# A minibinder for the edge strand and helices of a GDSL esterase/lipase

An exposed β-strand beside a greasy helix poses two chemical problems at once. A partner has to satisfy the strand's backbone hydrogen bonds, which demand precise geometry, while fitting nonpolar side chains against the uneven surface next to it. The site studied here, on a GDSL esterase/lipase 1-like protein from Anacardiaceae, was of this kind.

Target sequence (possibly one domain of the protein): MPDVRERTNEIEVDCVERFMRHATLHNSFLSTVLEQFAHKHPDFKYALFDYYNALRNRTLHPTEYGFKVGNVACCGTGALNGHGCSSTEEPFNLCDDRNEYVFFDGGHTSDRANFQLAELMWRGPKDVTGPHYNVEMLFNL

Starting minibinder, 66 residues: MSEEKLKYKEEILEELVEELEKLFKKMEELFGGDEEELFKVYFEVIDDRLYYIIFYNNFIFVAIIN

Here is the predicted structure of the unmutated complex.
Amino acid sequence: MPDVRERTNEIEVDCVERFMRHATLHNSFLSTVLEQFAHKHPDFKYALFDYYNALRNRTLHPTEYGFKVGNVACCGTGALNGHGCSSTEEPFNLCDDRNEYVFFDGGHTSDRANFQLAELMWRGPKDVTGPHYNVEMLFNL
Amino acid sequence: MSEEKLKYKEEILEELVEELEKLFKKMEELFGGDEEELFKVYFEVIDDRLYYIIFYNNFIFVAIIN
Repeated sequence: MPDVRERTNEIEVDCVERFMRHATLHNSFLSTVLEQFAHKHPDFKYALFDYYNALRNRTLHPTEYGFKVGNVACCGTGALNGHGCSSTEEPFNLCDDRNEYVFFDGGHTSDRANFQLAELMWRGPKDVTGPHYNVEMLFNL
Repeated sequence: MSEEKLKYKEEILEELVEELEKLFKKMEELFGGDEEELFKVYFEVIDDRLYYIIFYNNFIFVAIIN
């Protein structure tokens, strides 16, 4: 009989692969829908921004984007400091410099992360805001 | 912006929303999902141009009818 641990590991890998495949398929279908719509309506123009990928990159590689901390919130408690920021009933932690954090609290990106994400939407390259326009280009059409 | 142009642009947006809803439902049927995470659409008029800001799943996209 196969090791239960091996079957559990196969299931976990299969779930991760299915999740990544689902995200890739959803992205591809969305892109297809938007391109088909743009062909049907030639005056329809759009800029598509993959917020998840931009945030994920900063979470995983914070120093590449000017942060020191990618996956722990500046304000909160518990795991990853992700709960209870500004609680009136429980004490909470607050980091010394929120500008070094991708996340301000468990539910919100920091102001600095928000500015970077907004800059990507406005003038990002086409592999970030593709396929044809970023928001700056739309504004100037 | 004339009422005729605005109505045309609203009709195009409604058509887009219908296509996005179809896609969202299709993805739910294929892979499961939470219908509570519907997409959101916002309007903004800047310099007599109508911009649509659409939050769809993990994406944000901005659209115009030029």

All structures and binding effects described here were computed, and none was measured in an experiment.

In the starting model, the binder's third strand and its flanking residues, Asn58 to Asn66, paired with the target backbone from Asp43 to Tyr52. The binder's first helix lay along the target helix that carries His26, Phe29, Leu30 and Phe37. In each trial, a script made one edit to the incumbent, the best design up to that point. Edits were carried forward only where stated.

## The strand pairing and the hydrophobic face beside it

Trial 1 made N58G, and the predicted interaction with the target was unaffected. Binder Asn58, in the loop before the third strand, formed backbone hydrogen bonds with target Tyr51 and Tyr52 and rested against Tyr52. Glycine gave up the packing but kept the hydrogen bonds, which suggested that the side chain contributed little.

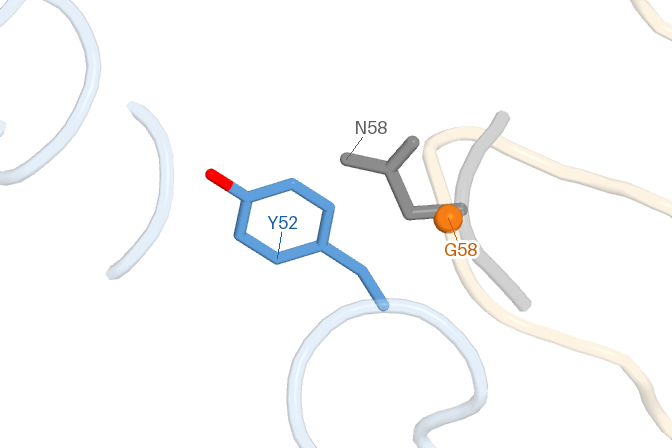
N58G beside target Tyr52, with the old side chain in gray, the new residue in orange and the target in blue. In every panel, a dashed line is a polar contact in that particular model; the text goes by what most predictions agree on, which may be fewer bonds.

Trial 2 made L13M, and modelled engagement of the target intensified. Leu13, in the binder's first helix, had made no consistent contact with the target, whereas methionine reached target Phe44. Its longer, flexible side chain probably covered aromatic surface that branched leucine could not. The L13M variant became the incumbent.

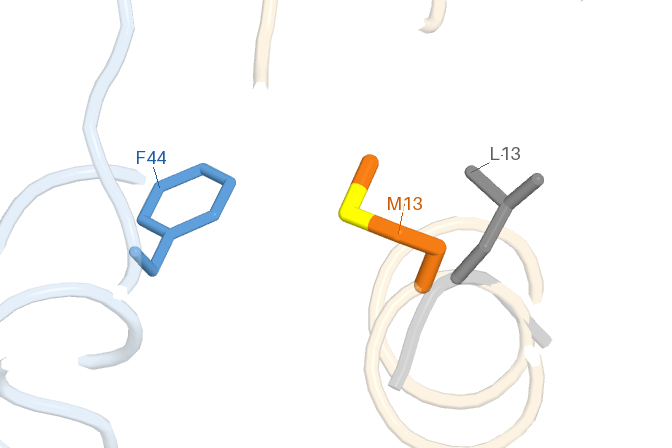
L13M shown with target Phe44.

Trial 3 made L23F, and this binder was predicted to underperform the incumbent by a wide margin. Binder Leu23 sat where the two helices met, against target His26, Phe29 and Leu30. Phenylalanine kept Phe29 and Leu30 but exchanged His26 for Val33. Both side chains are nonpolar, so the likely difficulty was fitting a broad, rigid ring between the helices.

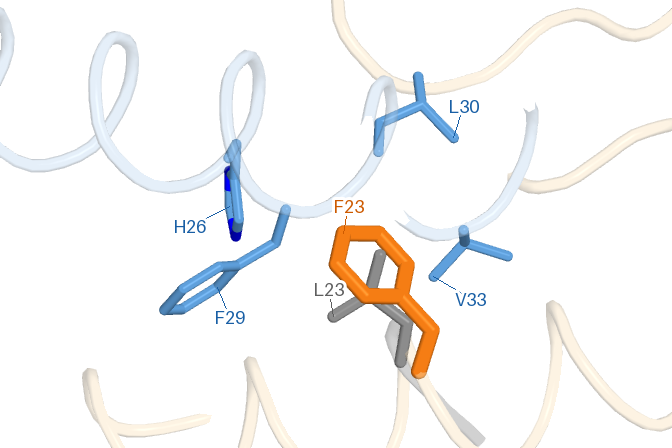
L23F among target His26, Phe29, Leu30 and Val33.

Trial 4 made F61I, and the computed interaction benefited. At this position on the binder's third strand, both residues touched target Leu34 and Leu48, so the contacts alone did not explain the gain. Isoleucine is β-branched and favors strand geometry, and its smaller volume may also have fitted more comfortably. F61I joined L13M in the incumbent.

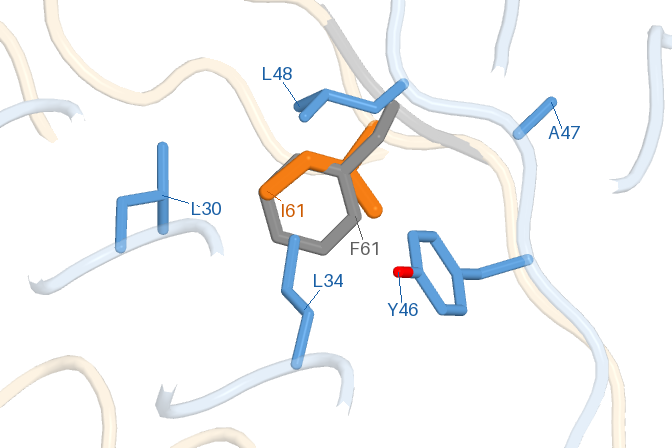
F61I with target Leu30, Leu34, Tyr46, Ala47 and Leu48.

Trial 5 repeated N58G on the new incumbent, and predicted engagement persisted unchanged. Glycine again preserved the backbone bonds to target Tyr51 and Tyr52 and lost the packing against Tyr52. The asparagine side chain looked dispensable in both backgrounds.

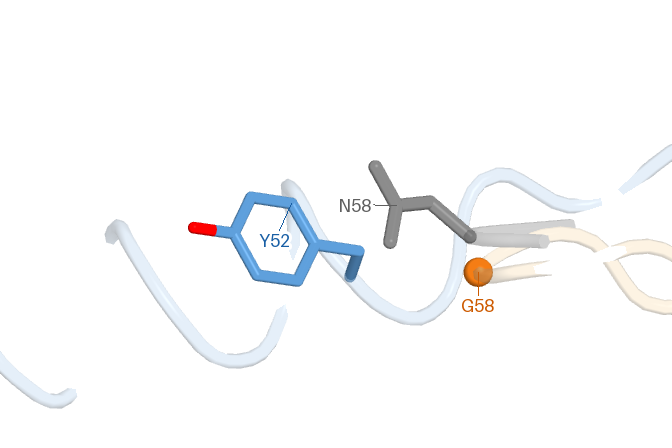
N58G next to target Tyr52.

## Along the third strand and the polar rim

Trial 6 made I64Y, and the resulting binder was predicted to match the incumbent. Binder Ile64 paired with the backbone of target Lys45 and leaned against that residue. Tyrosine did the same, while also touching target Leu138 and hydrogen-bonding to its backbone. Elsewhere, binder Asn66 settled against target Asp43, and binder Glu15 lost its hydrogen bond to target His41. The new contacts may have been too peripheral to matter, or offset by that loss.

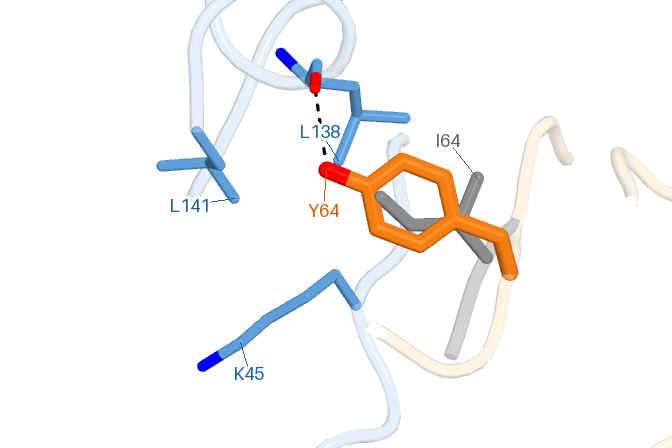
I64Y with target Lys45, Leu138 and Leu141.

Trial 7 made F59Y, which left the modelled interaction unaffected. The ring at the start of the binder's third strand stayed against target Asn27, Leu30, Leu48 and Asp50, and the added hydroxyl formed a hydrogen bond to Asn27. Such a bond replaces bonds to water, which could explain why it brought no net gain.

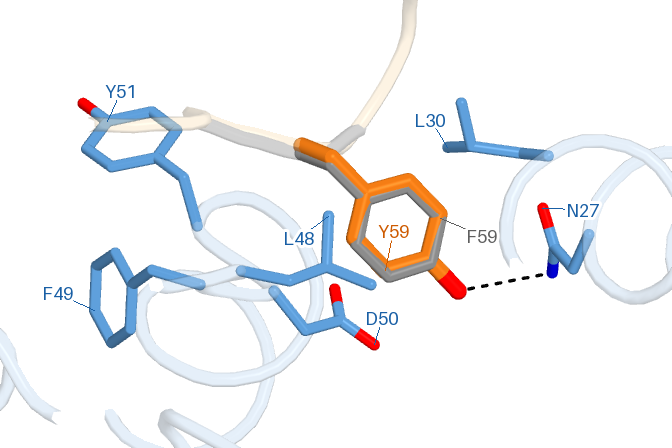
F59Y with nearby target residues, including Asn27, Leu30, Leu48 and Asp50.

Trial 8 made E15D, and computed engagement held steady. From the binder helix, Glu15 lay against target Phe37, formed a salt bridge with Lys40 and hydrogen-bonded to His41. The shorter aspartate retained only Phe37, while binder Arg49 picked up a contact with target Leu141. The polar links were apparently worth little, as is common where water competes for them.

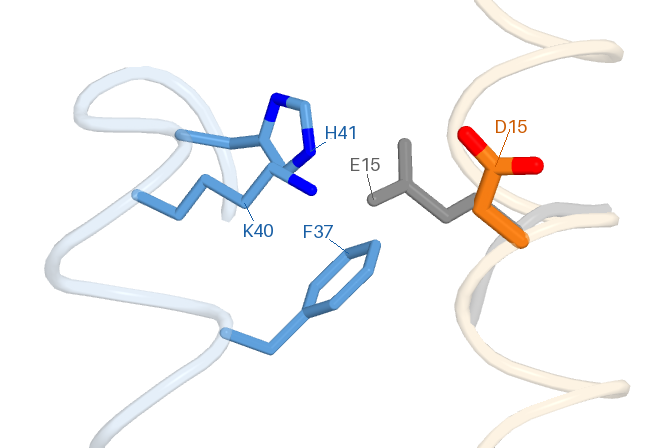
E15D facing target Phe37, Lys40 and His41.

Trial 9 made A63D, and this binder fell short of the incumbent in the prediction. Ala63, on the binder's third strand, nestled against target Phe44 and Tyr46. Aspartate kept those neighbors, but binder Ile60 lost contact with target Tyr51. A carboxylate beside aromatic rings probably shed water without finding a charged partner, and aspartate is also a poor strand former.

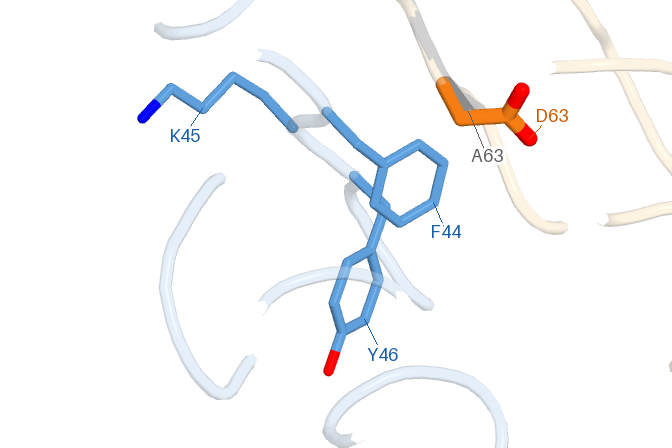
A63D beside target Phe44, Lys45 and Tyr46.

Trial 10 made N66H, with no appreciable effect on the predicted interaction. The binder's terminal residue kept its backbone pairing with target Asp43. Histidine added a contact with target Leu141, and binder Tyr8 gained a hydrogen bond to target Asp43. Chain ends tend to be mobile, which may have limited the value of the added contact.

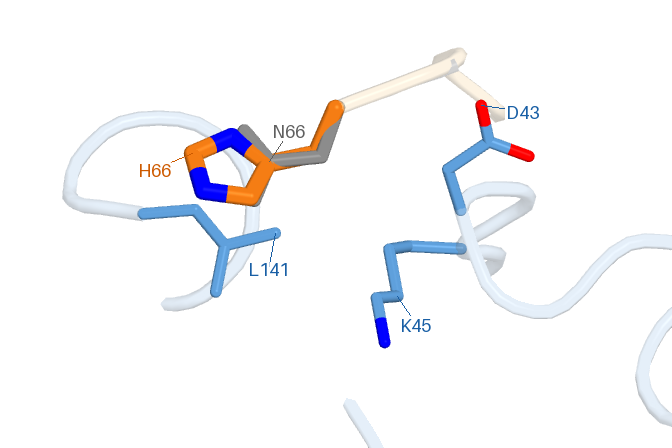
N66H with target Asp43, Lys45 and Leu141.

Trial 11 made V62K, and modelled engagement waned. Binder Val62 paired with the backbone of target Ala47 and directed its side chain at target Val135 and Leu138. Lysine preserved all of these contacts, so the loss presumably came from its chemistry. It brought a charge to a nonpolar patch and replaced a compact, strand-favoring residue with a flexible one.

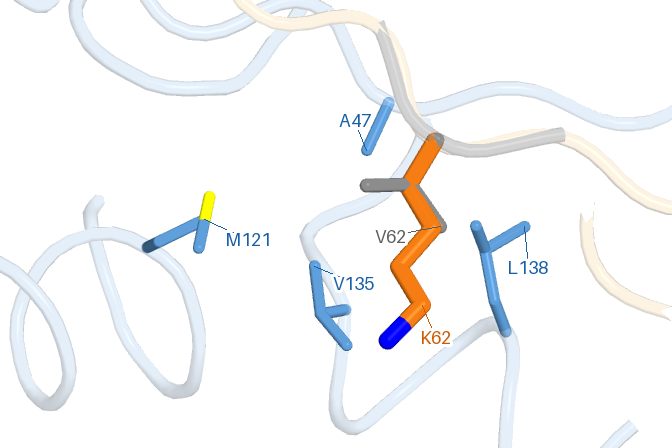
V62K with target Ala47, Met121, Val135 and Leu138.

## Across the face of the target helix

Trial 12 made I12F, and the binder was predicted to trail far behind the incumbent. Ile12, in the binder helix, lay against target Phe37 and His41, but phenylalanine touched only His41. Binder Met13 and Ile65 also came away from target Phe44, while binder Ile61 and Ile64 gained contacts with target Leu30 and Leu141, respectively. Such scattered changes suggested that the ring did not fit and shifted the way the binder sat.

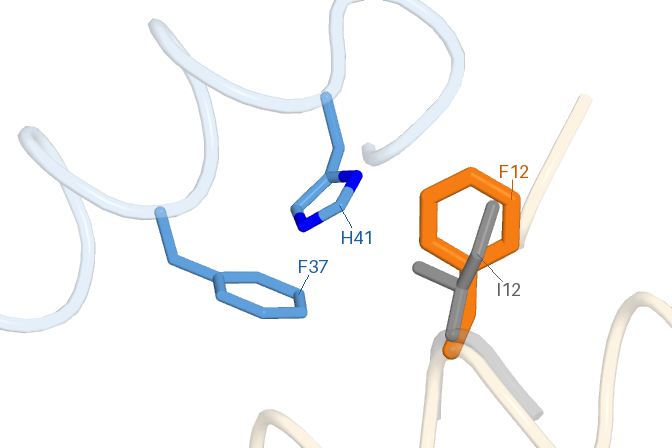
I12F next to target Phe37 and His41.

Trial 13 made L16I, and the computed interaction was essentially unaffected. Isoleucine kept leucine's contacts with target Phe37 and Phe44 and added Leu34, and binder Glu19 came to rest against target Phe37. This helix position seemed to accept either branching pattern when size and nonpolar character were conserved.

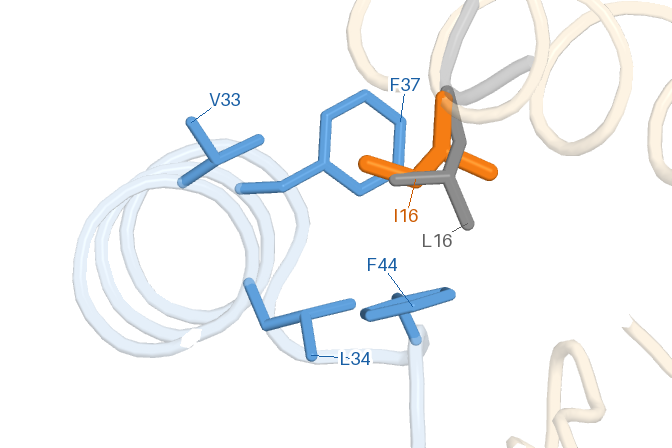
L16I among target Val33, Leu34, Phe37 and Phe44.

Trial 14 made M27K, and predicted engagement stayed level. Binder Met27, farther along the helix, touched target His26 and Phe29, whereas lysine touched only His26. Unlike binder position 62, this site may have let the charged tip remain in water while the hydrocarbon stem lay along the target.

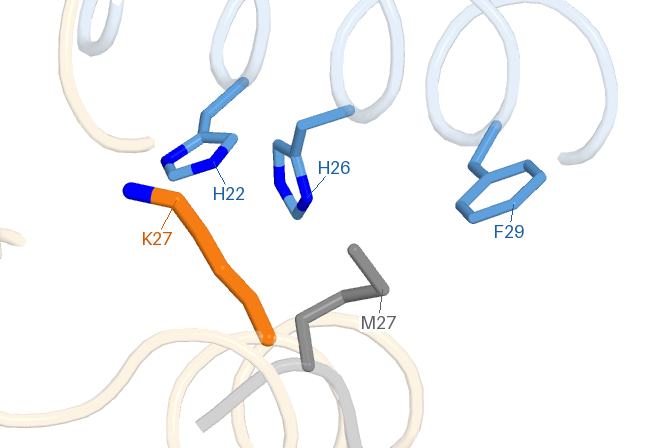
M27K with target His22, His26 and Phe29.

Trial 15 made L20F, and the binder equalled the incumbent in the model. Binder Leu20 only grazed target Leu30 and Val33, while phenylalanine made full contact with both and with Leu34. Binder Phe24 and Lys26 reached target His26 and Phe29, respectively, and binder Tyr8 hydrogen-bonded to target Asp43. However, binder Met13 and Ile65 lost target Phe44. There appeared to be room for the ring, but closer packing here may have been traded for looser packing there.

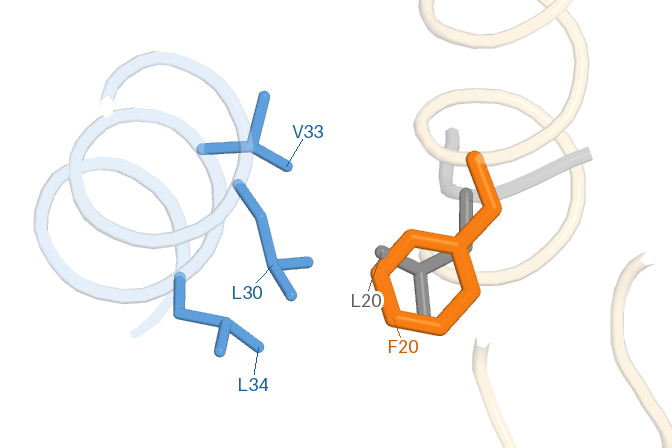
L20F facing target Leu30, Val33 and Leu34.

Trial 16 made Y56N, and the predicted interaction neither benefited nor suffered. Tyr56, on the binder's second strand, hydrogen-bonded to target His26 and covered His26 and Leu30, while asparagine made no lasting contact. Binder Leu23 also lost those target residues, and binder Phe59 lost target Asn27. New contacts from binder Leu16 to target Leu34 and from binder Ile61 to target Leu30 may have compensated, though they did not clearly explain such tolerance.

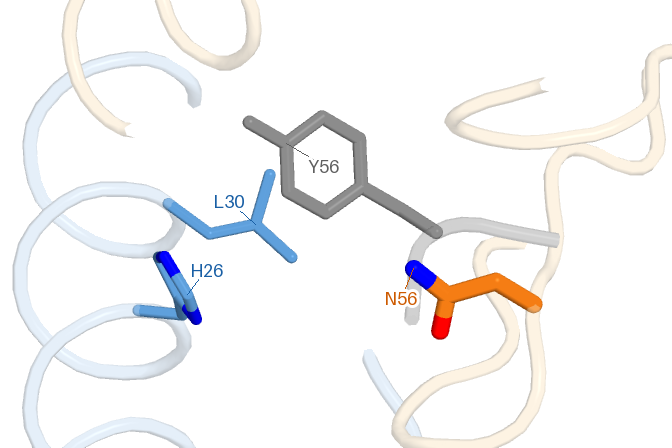
Y56N beside target His26 and Leu30.

Trial 17 repeated L23F, now with F61I present, and computed engagement weakened. This time phenylalanine retained target His26, Phe29 and Leu30 and added Val33. Loss of His26 therefore could not account for both setbacks at this position. Poor accommodation of the ring remained the more consistent inference.

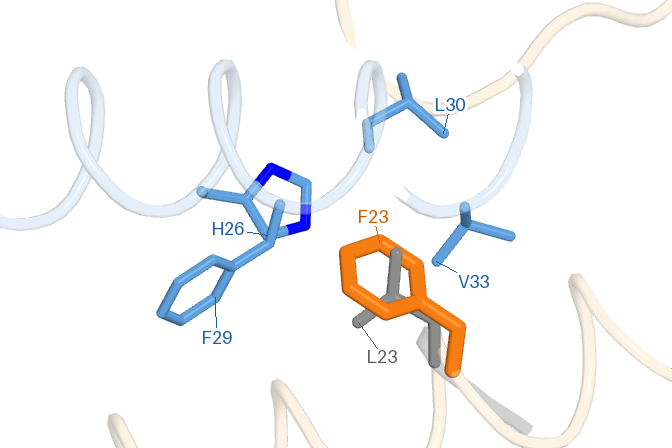
L23F shown with target His26, Phe29, Leu30 and Val33.

Trial 18 made E19T, and this binder was expected to perform on a par with the incumbent. Both glutamate and threonine merely brushed target Val33 from the binder helix, and elsewhere binder Arg49 gained a contact with target Leu141. Position 19 probably lay too far toward the edge for its charge to matter.

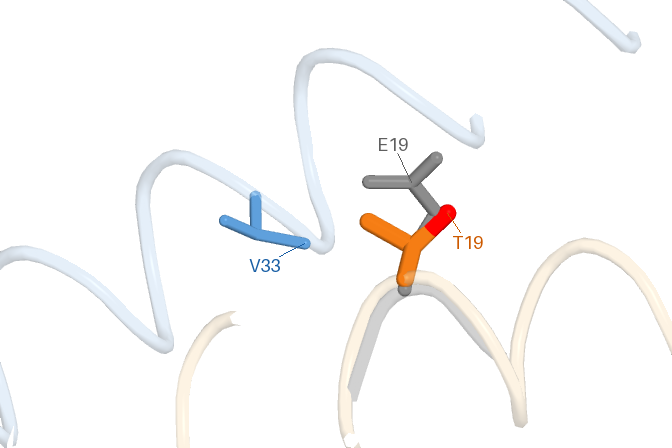
E19T near target Val33.

Trial 19 made E15P, and the modelled interaction was about the same. Proline gave up the contacts with target Phe37, Lys40 and His41, and binder Ile65 lost target Asp43, while binder Glu19 and Leu20 closed in on target Val33. As with E15D, the glutamate's polar links appeared expendable. Proline usually destabilizes helices, however, so this result did not establish that the fold would tolerate it.

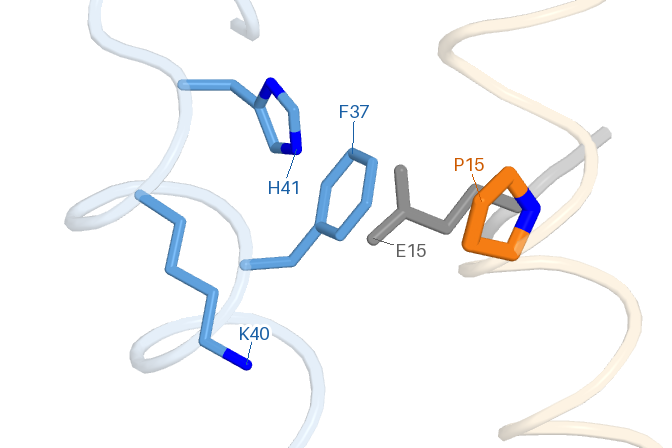
E15P with target Phe37, Lys40 and His41.

## The whole interface

The best design carried L13M and F61I. It was predicted to bind far better than the starting design, and its interface was modelled with confidence.

Final sequence: MSEEKLKYKEEIMEELVEELEKLFKKMEELFGGDEEELFKVYFEVIDDRLYYIIFYNNFIIVAIIN

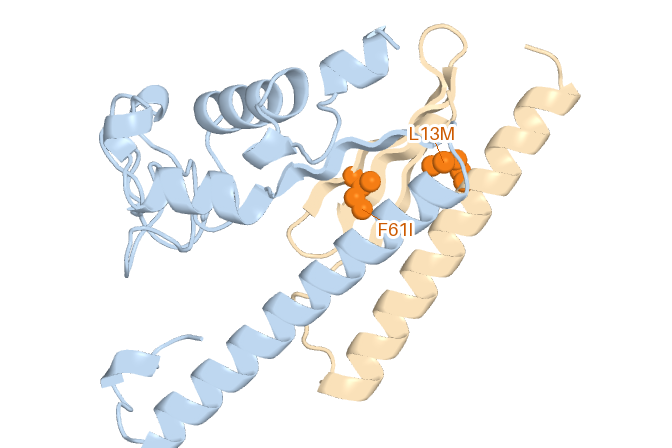
The final complex, with the target in pale blue, the binder in pale orange and the side chains from L13M and F61I as orange spheres.

The predictions favored a binder that paired its backbone with target Asp43, Lys45, Ala47, Phe49, Tyr51 and Tyr52 and kept the middle of that strand compact and nonpolar. This meant binder Ile61 against target Leu34 and Leu48, binder Val62 against target Val135 and Leu138, and binder Ala63 against target Phe44 and Tyr46. Either phenylalanine or tyrosine served at binder position 59.

On the binder helix, they favored nonaromatic hydrophobic residues: Ile12 against target Phe37 and His41, Met13 reaching target Phe44, leucine or isoleucine at position 16, and Leu23 against target His26, Phe29 and Leu30. Binder positions 15, 19, 20, 27, 56, 58, 64 and 66 tolerated the edits tried, and extra hydrogen bonds brought no predicted advantage. The changes to avoid, according to the predictions, were charges like lysine at binder position 62 or aspartate at 63, and above all a bulky phenylalanine ring at position 12 or 23.